The target was a peroxiredoxin from Nitrospirota, possibly a single domain of the full protein. Its site comprised an alanine-rich helix face, neighboring strands and loops bearing charged side chains.

Target sequence: MAAEMLGIMITKYEHPKHIVGIVKAARAAGRPVTIFLTDEGVRFTKDPTFLELITLDGVEISSCDHSRERVGIEEKADGISYGTQYNNAGMLQDSARVLVF

Starting minibinder, 85 residues: MRIKVELEFDDDGNLVSVEAYPDDPEDEGENWNAEKVEEFKGEDGITFIIIKVWNDDDESLTRYTAVRPDDEEIDDNRLYVYVDV

Structure prediction before any mutation:
Amino acid sequence: MAAEMLGIMITKYEHPKHIVGIVKAARAAGRPVTIFLTDEGVRFTKDPTFLELITLDGVEISSCDHSRERVGIEEKADGISYGTQYNNAGMLQDSARVLVF
Amino acid sequence: MRIKVELEFDDDGNLVSVEAYPDDPEDEGENWNAEKVEEFKGEDGITFIIIKVWNDDDESLTRYTAVRPDDEEIDDNRLYVYVDV
Repeated sequence: MAAEMLGIMITKYEHPKHIVGIVKAARAAGRPVTIFLTDEGVRFTKDPTFLELITLDGVEISSCDHSRERVGIEEKADGISYGTQYNNAGMLQDSARVLVF
Repeated sequence: MRIKVELEFDDDGNLVSVEAYPDDPEDEGENWNAEKVEEFKGEDGITFIIIKVWNDDDESLTRYTAVRPDDEEIDDNRLYVYVDV
């Protein structure tokens, strides 16, 4: 049976090991995961611990492009989709449950 | 507004209480609630706990977050996590 998608909205750059652990646990439980980075959470696009998730099957990572520019990150990370807050928030609407960090 | 979620664990690591209230004492703290609503197993075999945070007066403020009972930030059997509303 297909497991329901878990959405994760990240607004702060805190606790990368905790977030990675949650995502890996959700994948081990068979739940697809979609992650939306916004505000200070976009700093995770430069965090090597978080970036491990890019190669994890069943995980999609999106980031607010406006937030990237605001915090001064010049380069977009490979494997992360960048868009507006409206576009990224729409992806979370399809999730059965959305966690907020 | 930032909502502080306070979790308390017993000496065996069981969640015994969870409360929610504004982080800033000058914000109105009434009608905020939190409860455990889901668990799932982490890669190390430890259950992650999903917490629902809500306000009785406005369902649009509902948020979910997750914690681990073995989080390194647990101090004196308490853990604080935050959500923005």

All structures were computed rather than measured, so every effect on binding is likewise a prediction. Each round altered the template, meaning the best binder so far, and was compared with it. The starting binder had no reliable placement on the target.

In round 1, p.Glu38Lys/p.Val67Ile was expected to reduce affinity. It reversed a charge on binder strand 3 and enlarged a hydrophobic side chain on strand 5. Placement stayed uncertain, so contacts could not explain the loss.

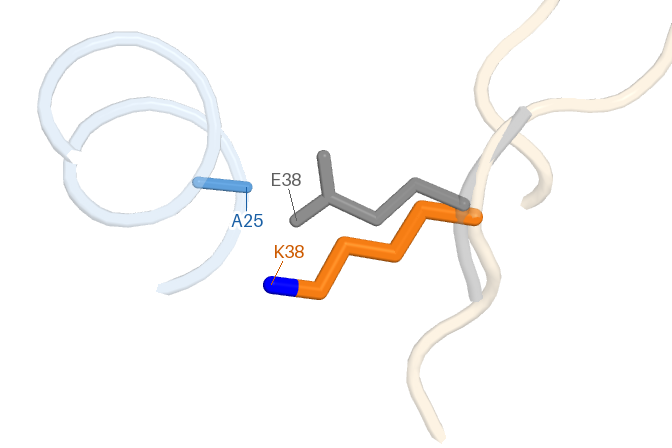
Change p.Glu38Lys near target Ala25, with the old binder overlaid on the new pose (old side chain gray, new orange, target residues blue). Each close-up shows one of several predicted models, with close polar atoms joined by dashes; the text follows the consensus of the predictions, so the two can differ.

Round 2 introduced p.Glu6Arg, with no appreciable effect expected on affinity. The arginine reversed a charge on binder strand 1 but found no consistent partner on the target, and it was not kept.

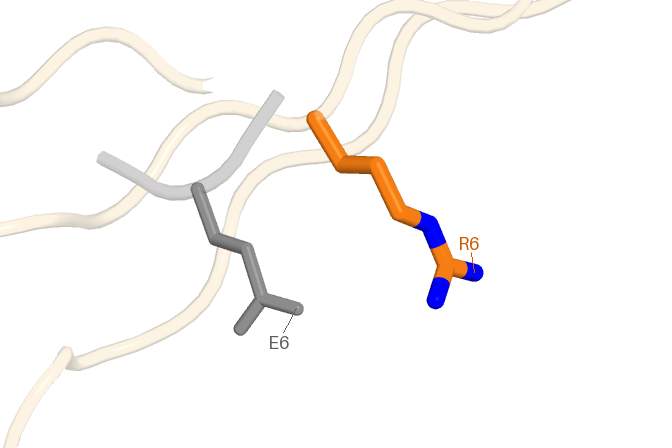
Change p.Glu6Arg, with no target residue near enough to show.

For p.Tyr64Thr in round 3, reduced affinity was expected. A small, branched side chain replaced an aromatic ring on binder strand 5, but neither version docked clearly enough to suggest a reason.

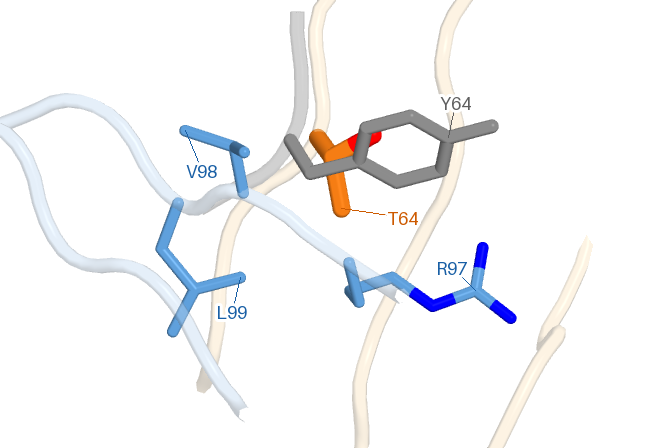
Change p.Tyr64Thr beside target Arg97, Val98 and Leu99.

Round 4 tested p.Glu38Gln/p.Val83Ala, which was expected to reduce affinity. The binder lost a charge on strand 3 and hydrophobic bulk on strand 6. Its placement remained unresolved, and the two effects could not be separated.

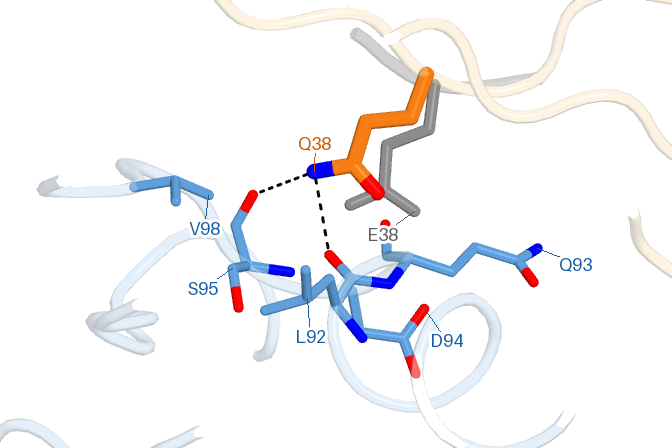
Change p.Glu38Gln near target Gln93, Asp94 and Ser95, with the old binder overlaid on the new pose.

The round 5 pair, p.Arg2Asp/p.Phe40Tyr, was also expected to reduce affinity. It reversed a charge on binder strand 1 and added a hydroxyl to a ring on strand 3, yielding no dependable interface to interpret.

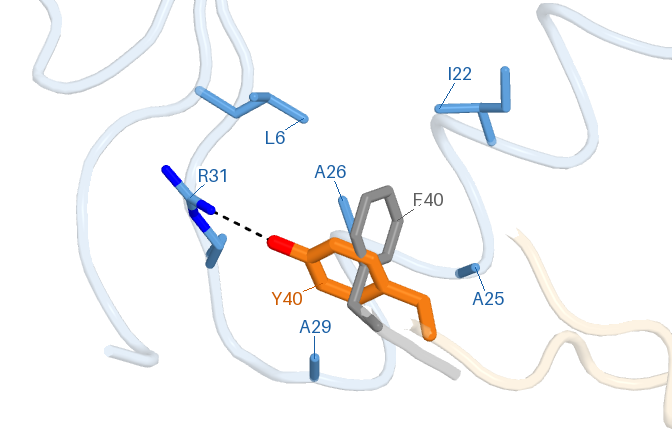
Change p.Phe40Tyr near target Ala26, Ala29 and Arg31.

In round 6, p.Thr47Val was expected to leave affinity about the same. Swapping a hydroxyl for a methyl on binder strand 4 produced no lasting target contact, and the starting design remained the template.

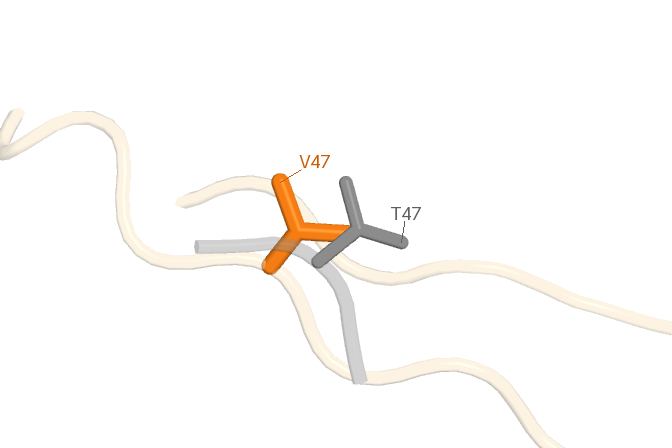
Change p.Thr47Val, with no target residue in range.

Round 7 brought p.Phe40Leu, which was expected to enhance affinity greatly. The binder now adopted a defined position, with Leu40 on strand 3 resting against Ala26 of the target helix. Leucine may fit this shallow, nonpolar surface more readily than the rigid ring of phenylalanine or tyrosine. This variant became the template.

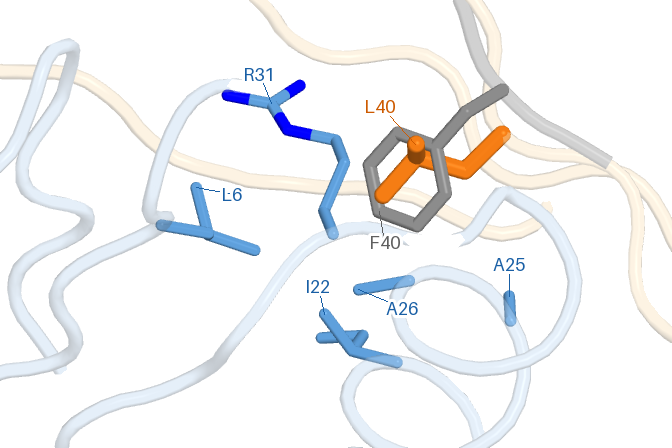
Change p.Phe40Leu among target Ile22, Ala25, Ala26 and Arg31.

In round 8, p.Lys41Glu/p.Arg68Met was expected to reduce affinity. On binder strand 3, Lys41 had grazed target Ala25 and Ala28, whereas glutamate grazed only Ala25. In a binder loop, Met68 settled against target His18, which arginine had only brushed. However, that histidine lost its packing with binder Phe48 and its hydrogen bond to the backbone of binder Ala66, perhaps an unfavorable exchange.

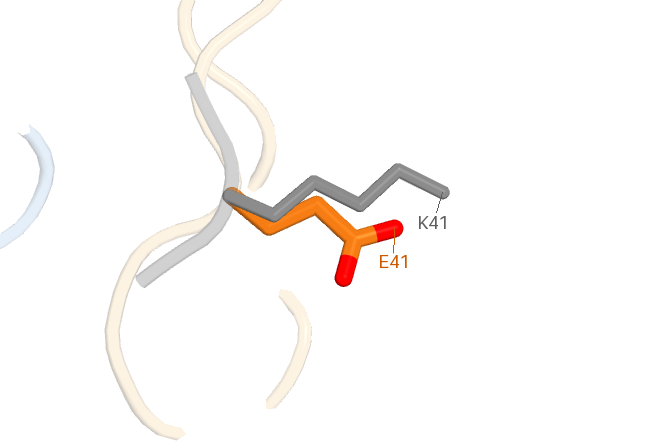
Change p.Lys41Glu, with no target residue close enough to draw.

Little difference in affinity was expected from p.Ala66Ser/p.Asp76Asn in round 9, and the template stood. On binder strand 5, Ser66 still hydrogen-bonded to target His18 but lacked alanine's contact with target Ile22. Binder loop position 76 remained disengaged. Elsewhere, binder Ile50 and Arg68 gained packing with target Ile22 and His18, respectively, while binder Arg63 left target Val100. These shifts may have canceled out.

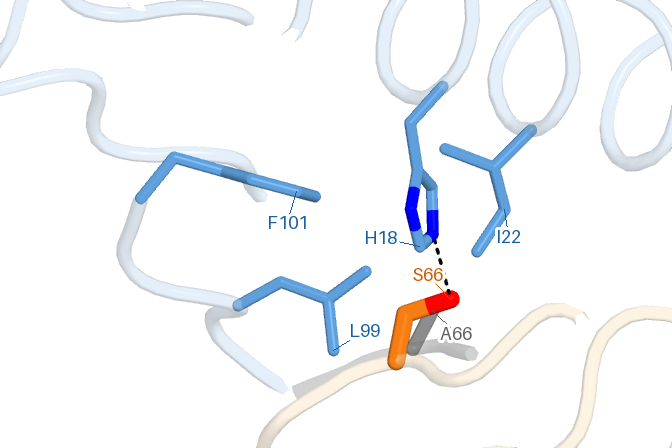
Change p.Ala66Ser near target His18, Ile22, Leu99 and Phe101.

Round 10 tested p.Tyr64Glu, which was expected to reduce affinity. The tyrosine had lain against Arg97 and Leu99 on a target strand. Glutamate kept the Arg97 contact, added a salt bridge to it and preserved a main-chain hydrogen bond with target Val100, but lost Leu99. In this arrangement, the charge pair apparently did not repay the lost hydrophobic contact.

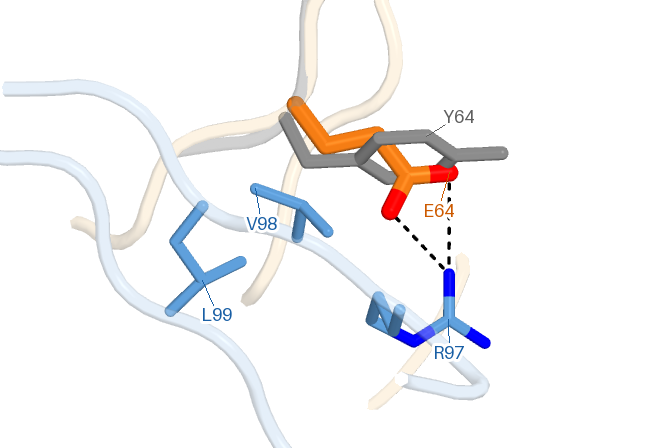
Change p.Tyr64Glu beside target Arg97, Val98 and Leu99.

On its own in round 11, p.Arg68Met was expected to reduce affinity. Methionine again pressed against target His18, and the backbone of binder Ala66 again lost its hydrogen bond to that residue. New contacts did not compensate: binder Leu40 with target Ile22, binder Ala66 with target Phe101, and a hydrogen bond from binder Thr65 to the target Val100 backbone. The lost bond or the lost charge may have mattered, here and in round 8.

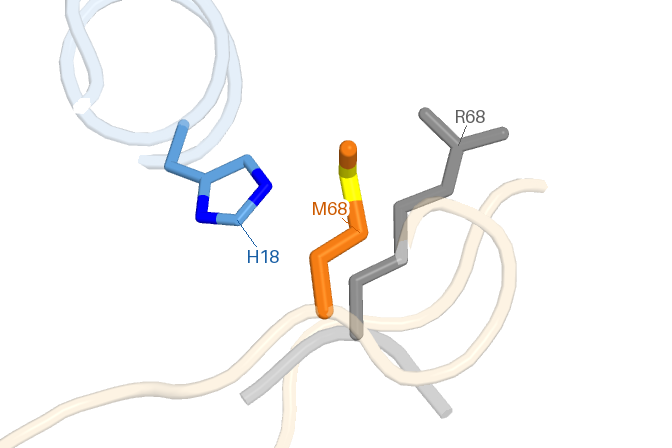
Change p.Arg68Met beside target His18.

In round 12, p.Val67Ala was expected to leave affinity essentially unchanged and was not adopted. Both side chains on binder strand 5 merely skimmed target His18, suggesting that valine's extra bulk contributed little.

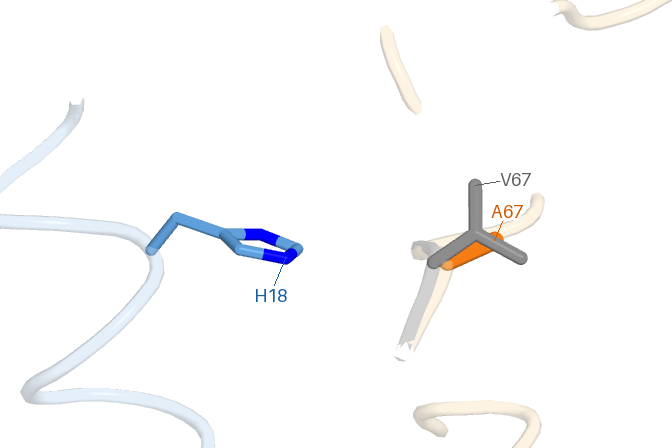
Change p.Val67Ala near target His18.

The round 13 combination, p.Phe48Met/p.Val67Ala, was expected to enhance affinity. On binder strand 4, Phe48 had covered target His18, Gly21, Ile22 and Ala25. Methionine sat farther along that helix, on Ile22, Ala25 and Ala26, while binder Ala67 made no persistent contact. The whole binder shifted: its Arg2 formed a salt bridge with target Glu14, its Leu40 reached target Ala29, and its Arg68 met target Gly21. In exchange, binder Ile50 left target Leu99, and binder Ala66 lost its bond to target His18.

Because p.Val67Ala alone had been neutral, methionine was the likelier cause, perhaps because its flexible chain adapted to the small helix residues. Both changes entered the template.

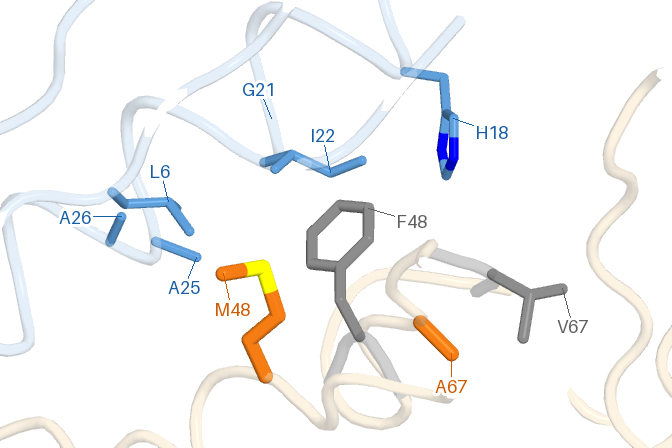
Changes p.Phe48Met/p.Val67Ala with target His18, Ile22, Ala25 and Ala26.

Round 14 introduced p.Ile50Leu, with about equal affinity expected. On binder strand 4, isoleucine had leaned on target Arg97, whereas leucine made only glancing contact with target Leu6, Arg31 and Arg97. Binder Thr47 gained a hydrogen bond to the target Ala25 backbone, possibly offsetting the separation of binder Tyr64 from target Leu99 and Val100 and the lost packing of binder Asp84 on target Lys12. Isoleucine was retained.

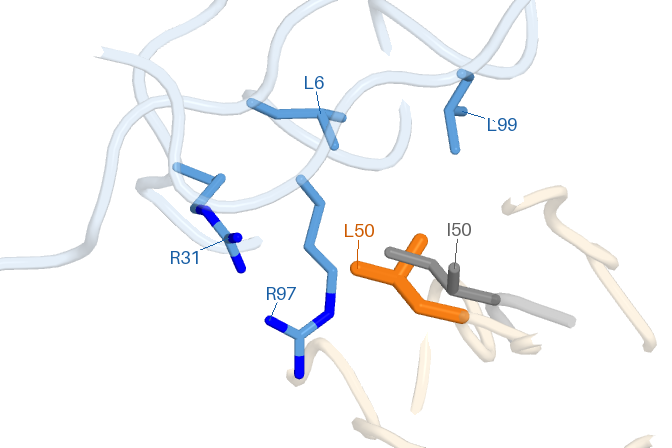
Change p.Ile50Leu among target Leu6, Arg31, Arg97 and Leu99.

In round 15, p.Ile50Ser was expected to reduce affinity sharply. With a small polar residue replacing the one that had met target Arg97, the binder could no longer be placed reliably. Since leucine was tolerated, hydrophobic bulk here probably supported the interface or the binder's own fold.

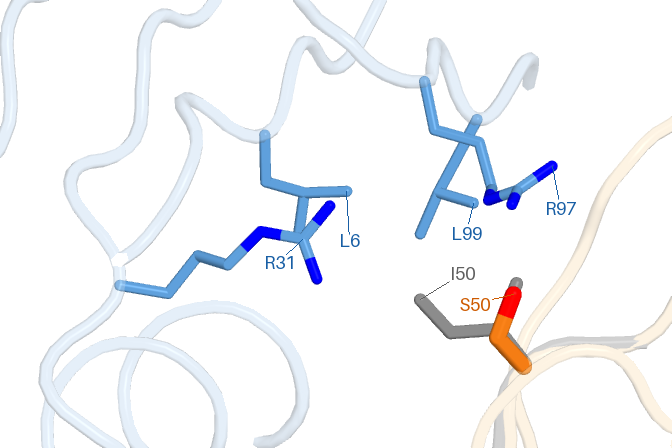
Change p.Ile50Ser, overlaid on the template's pose, near target Leu6, Arg31, Arg97 and Leu99.

Reduced affinity was expected for p.Met48Trp in round 16. Tryptophan covered the same target residues as the original phenylalanine, giving up Ala26, and hydrogen-bonded to the target Gly21 backbone. Binder Glu43 also reached target Ala28. However, binder Leu40, Ile50 and Arg68 lost target Ala29, Arg97 and Gly21, respectively, suggesting that the large ring made its contacts at its neighbors' expense.

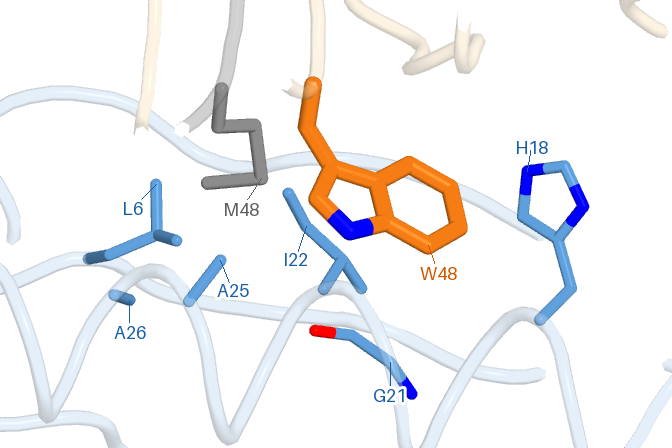
Change p.Met48Trp against target His18, Gly21, Ile22 and Ala25.

Round 17 tested p.Leu40Ile/p.Arg68Trp, which was expected to reduce affinity greatly. Binder Leu40 had contacted target Ala26, Ala29 and Arg31, and binder Arg68 had stretched across target Gly21, Ile22 and Ala25. The variant had no well-defined placement. Either isoleucine's branching near the backbone or tryptophan's bulk could have spoiled the fit.

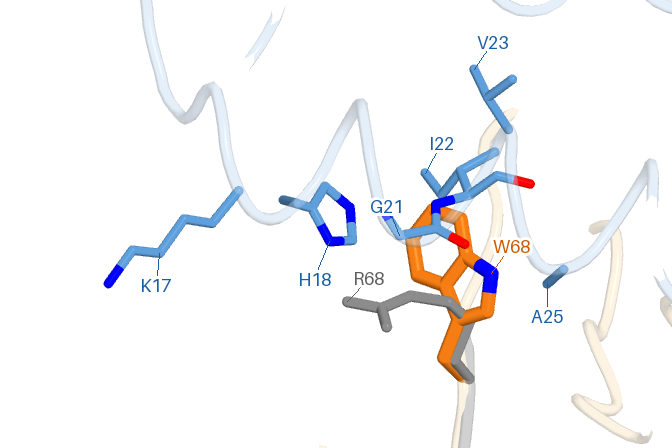
Change p.Arg68Trp, overlaid on the template's pose, near target His18, Gly21, Ile22 and Ala25.

In round 18, p.Tyr64Glu was expected to enhance affinity. Glutamate traded tyrosine's packing on target Arg97 and Leu99, and the main-chain bond with target Val100, for a salt bridge to Arg97. Binder Thr47 also gained a hydrogen bond to the target Ala25 backbone. The same change had been unfavorable in round 10, so the intervening shift in pose may have made a charge pair more valuable than the ring. It was carried forward.

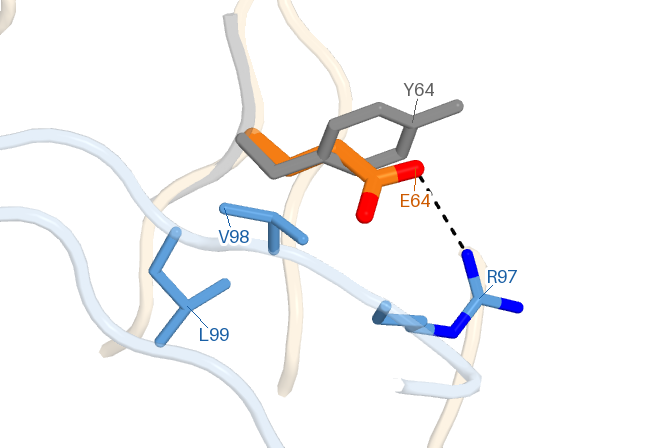
Change p.Tyr64Glu with target Arg97, Val98 and Leu99.

Round 19 brought p.Glu38Asn, which was expected to reduce affinity severely. On binder strand 3, Glu38 had formed salt bridges with target Arg31 and Arg97 and packed against the latter. The shorter, neutral asparagine could offer neither charge pair, which plausibly explains why the binder's placement became uncertain.

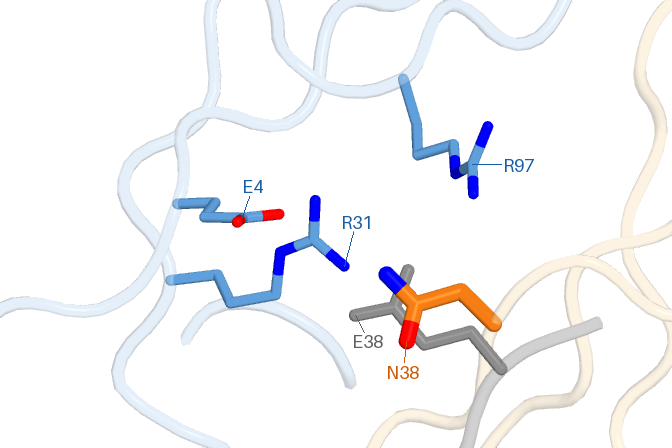
Change p.Glu38Asn near target Glu4, Arg31 and Arg97.

The best design overall was the round 18 template, p.Phe40Leu/p.Phe48Met/p.Tyr64Glu/p.Val67Ala. Its interface was modeled with confidence, and its changes together were expected to enhance affinity greatly over the start.

Final sequence: MRIKVELEFDDDGNLVSVEAYPDDPEDEGENWNAEKVEELKGEDGITMIIIKVWNDDDESLTRETAARPDDEEIDDNRLYVYVDV

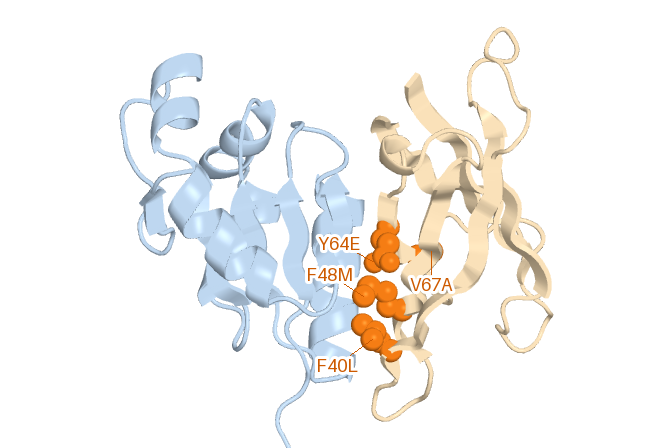
The final complex, with the target pale blue, the binder pale orange and side chains that differ from the start as orange spheres.

Overall, the predictions favored nonaromatic side chains along the target helix. Binder Leu40 covered target Ala26 and Ala29, binder Met48 covered target Ile22, Ala25 and Ala26, and binder Thr47, Ala66 and Arg68 completed that surface. At target Arg31 and Arg97, they favored acidic partners: binder Glu38 for both and, only after the pose had shifted, binder Glu64 for Arg97. Isoleucine or leucine suited binder position 50. Binder Arg2 and Asp84 added charge pairs with target Glu14 and Lys12, though neither was tested alone.

In the binder, the predictions disfavored aromatic rings at positions 40 and 48, serine at 50, loss of the negative charge at 38 and, at least in the earlier pose, methionine in place of Arg68.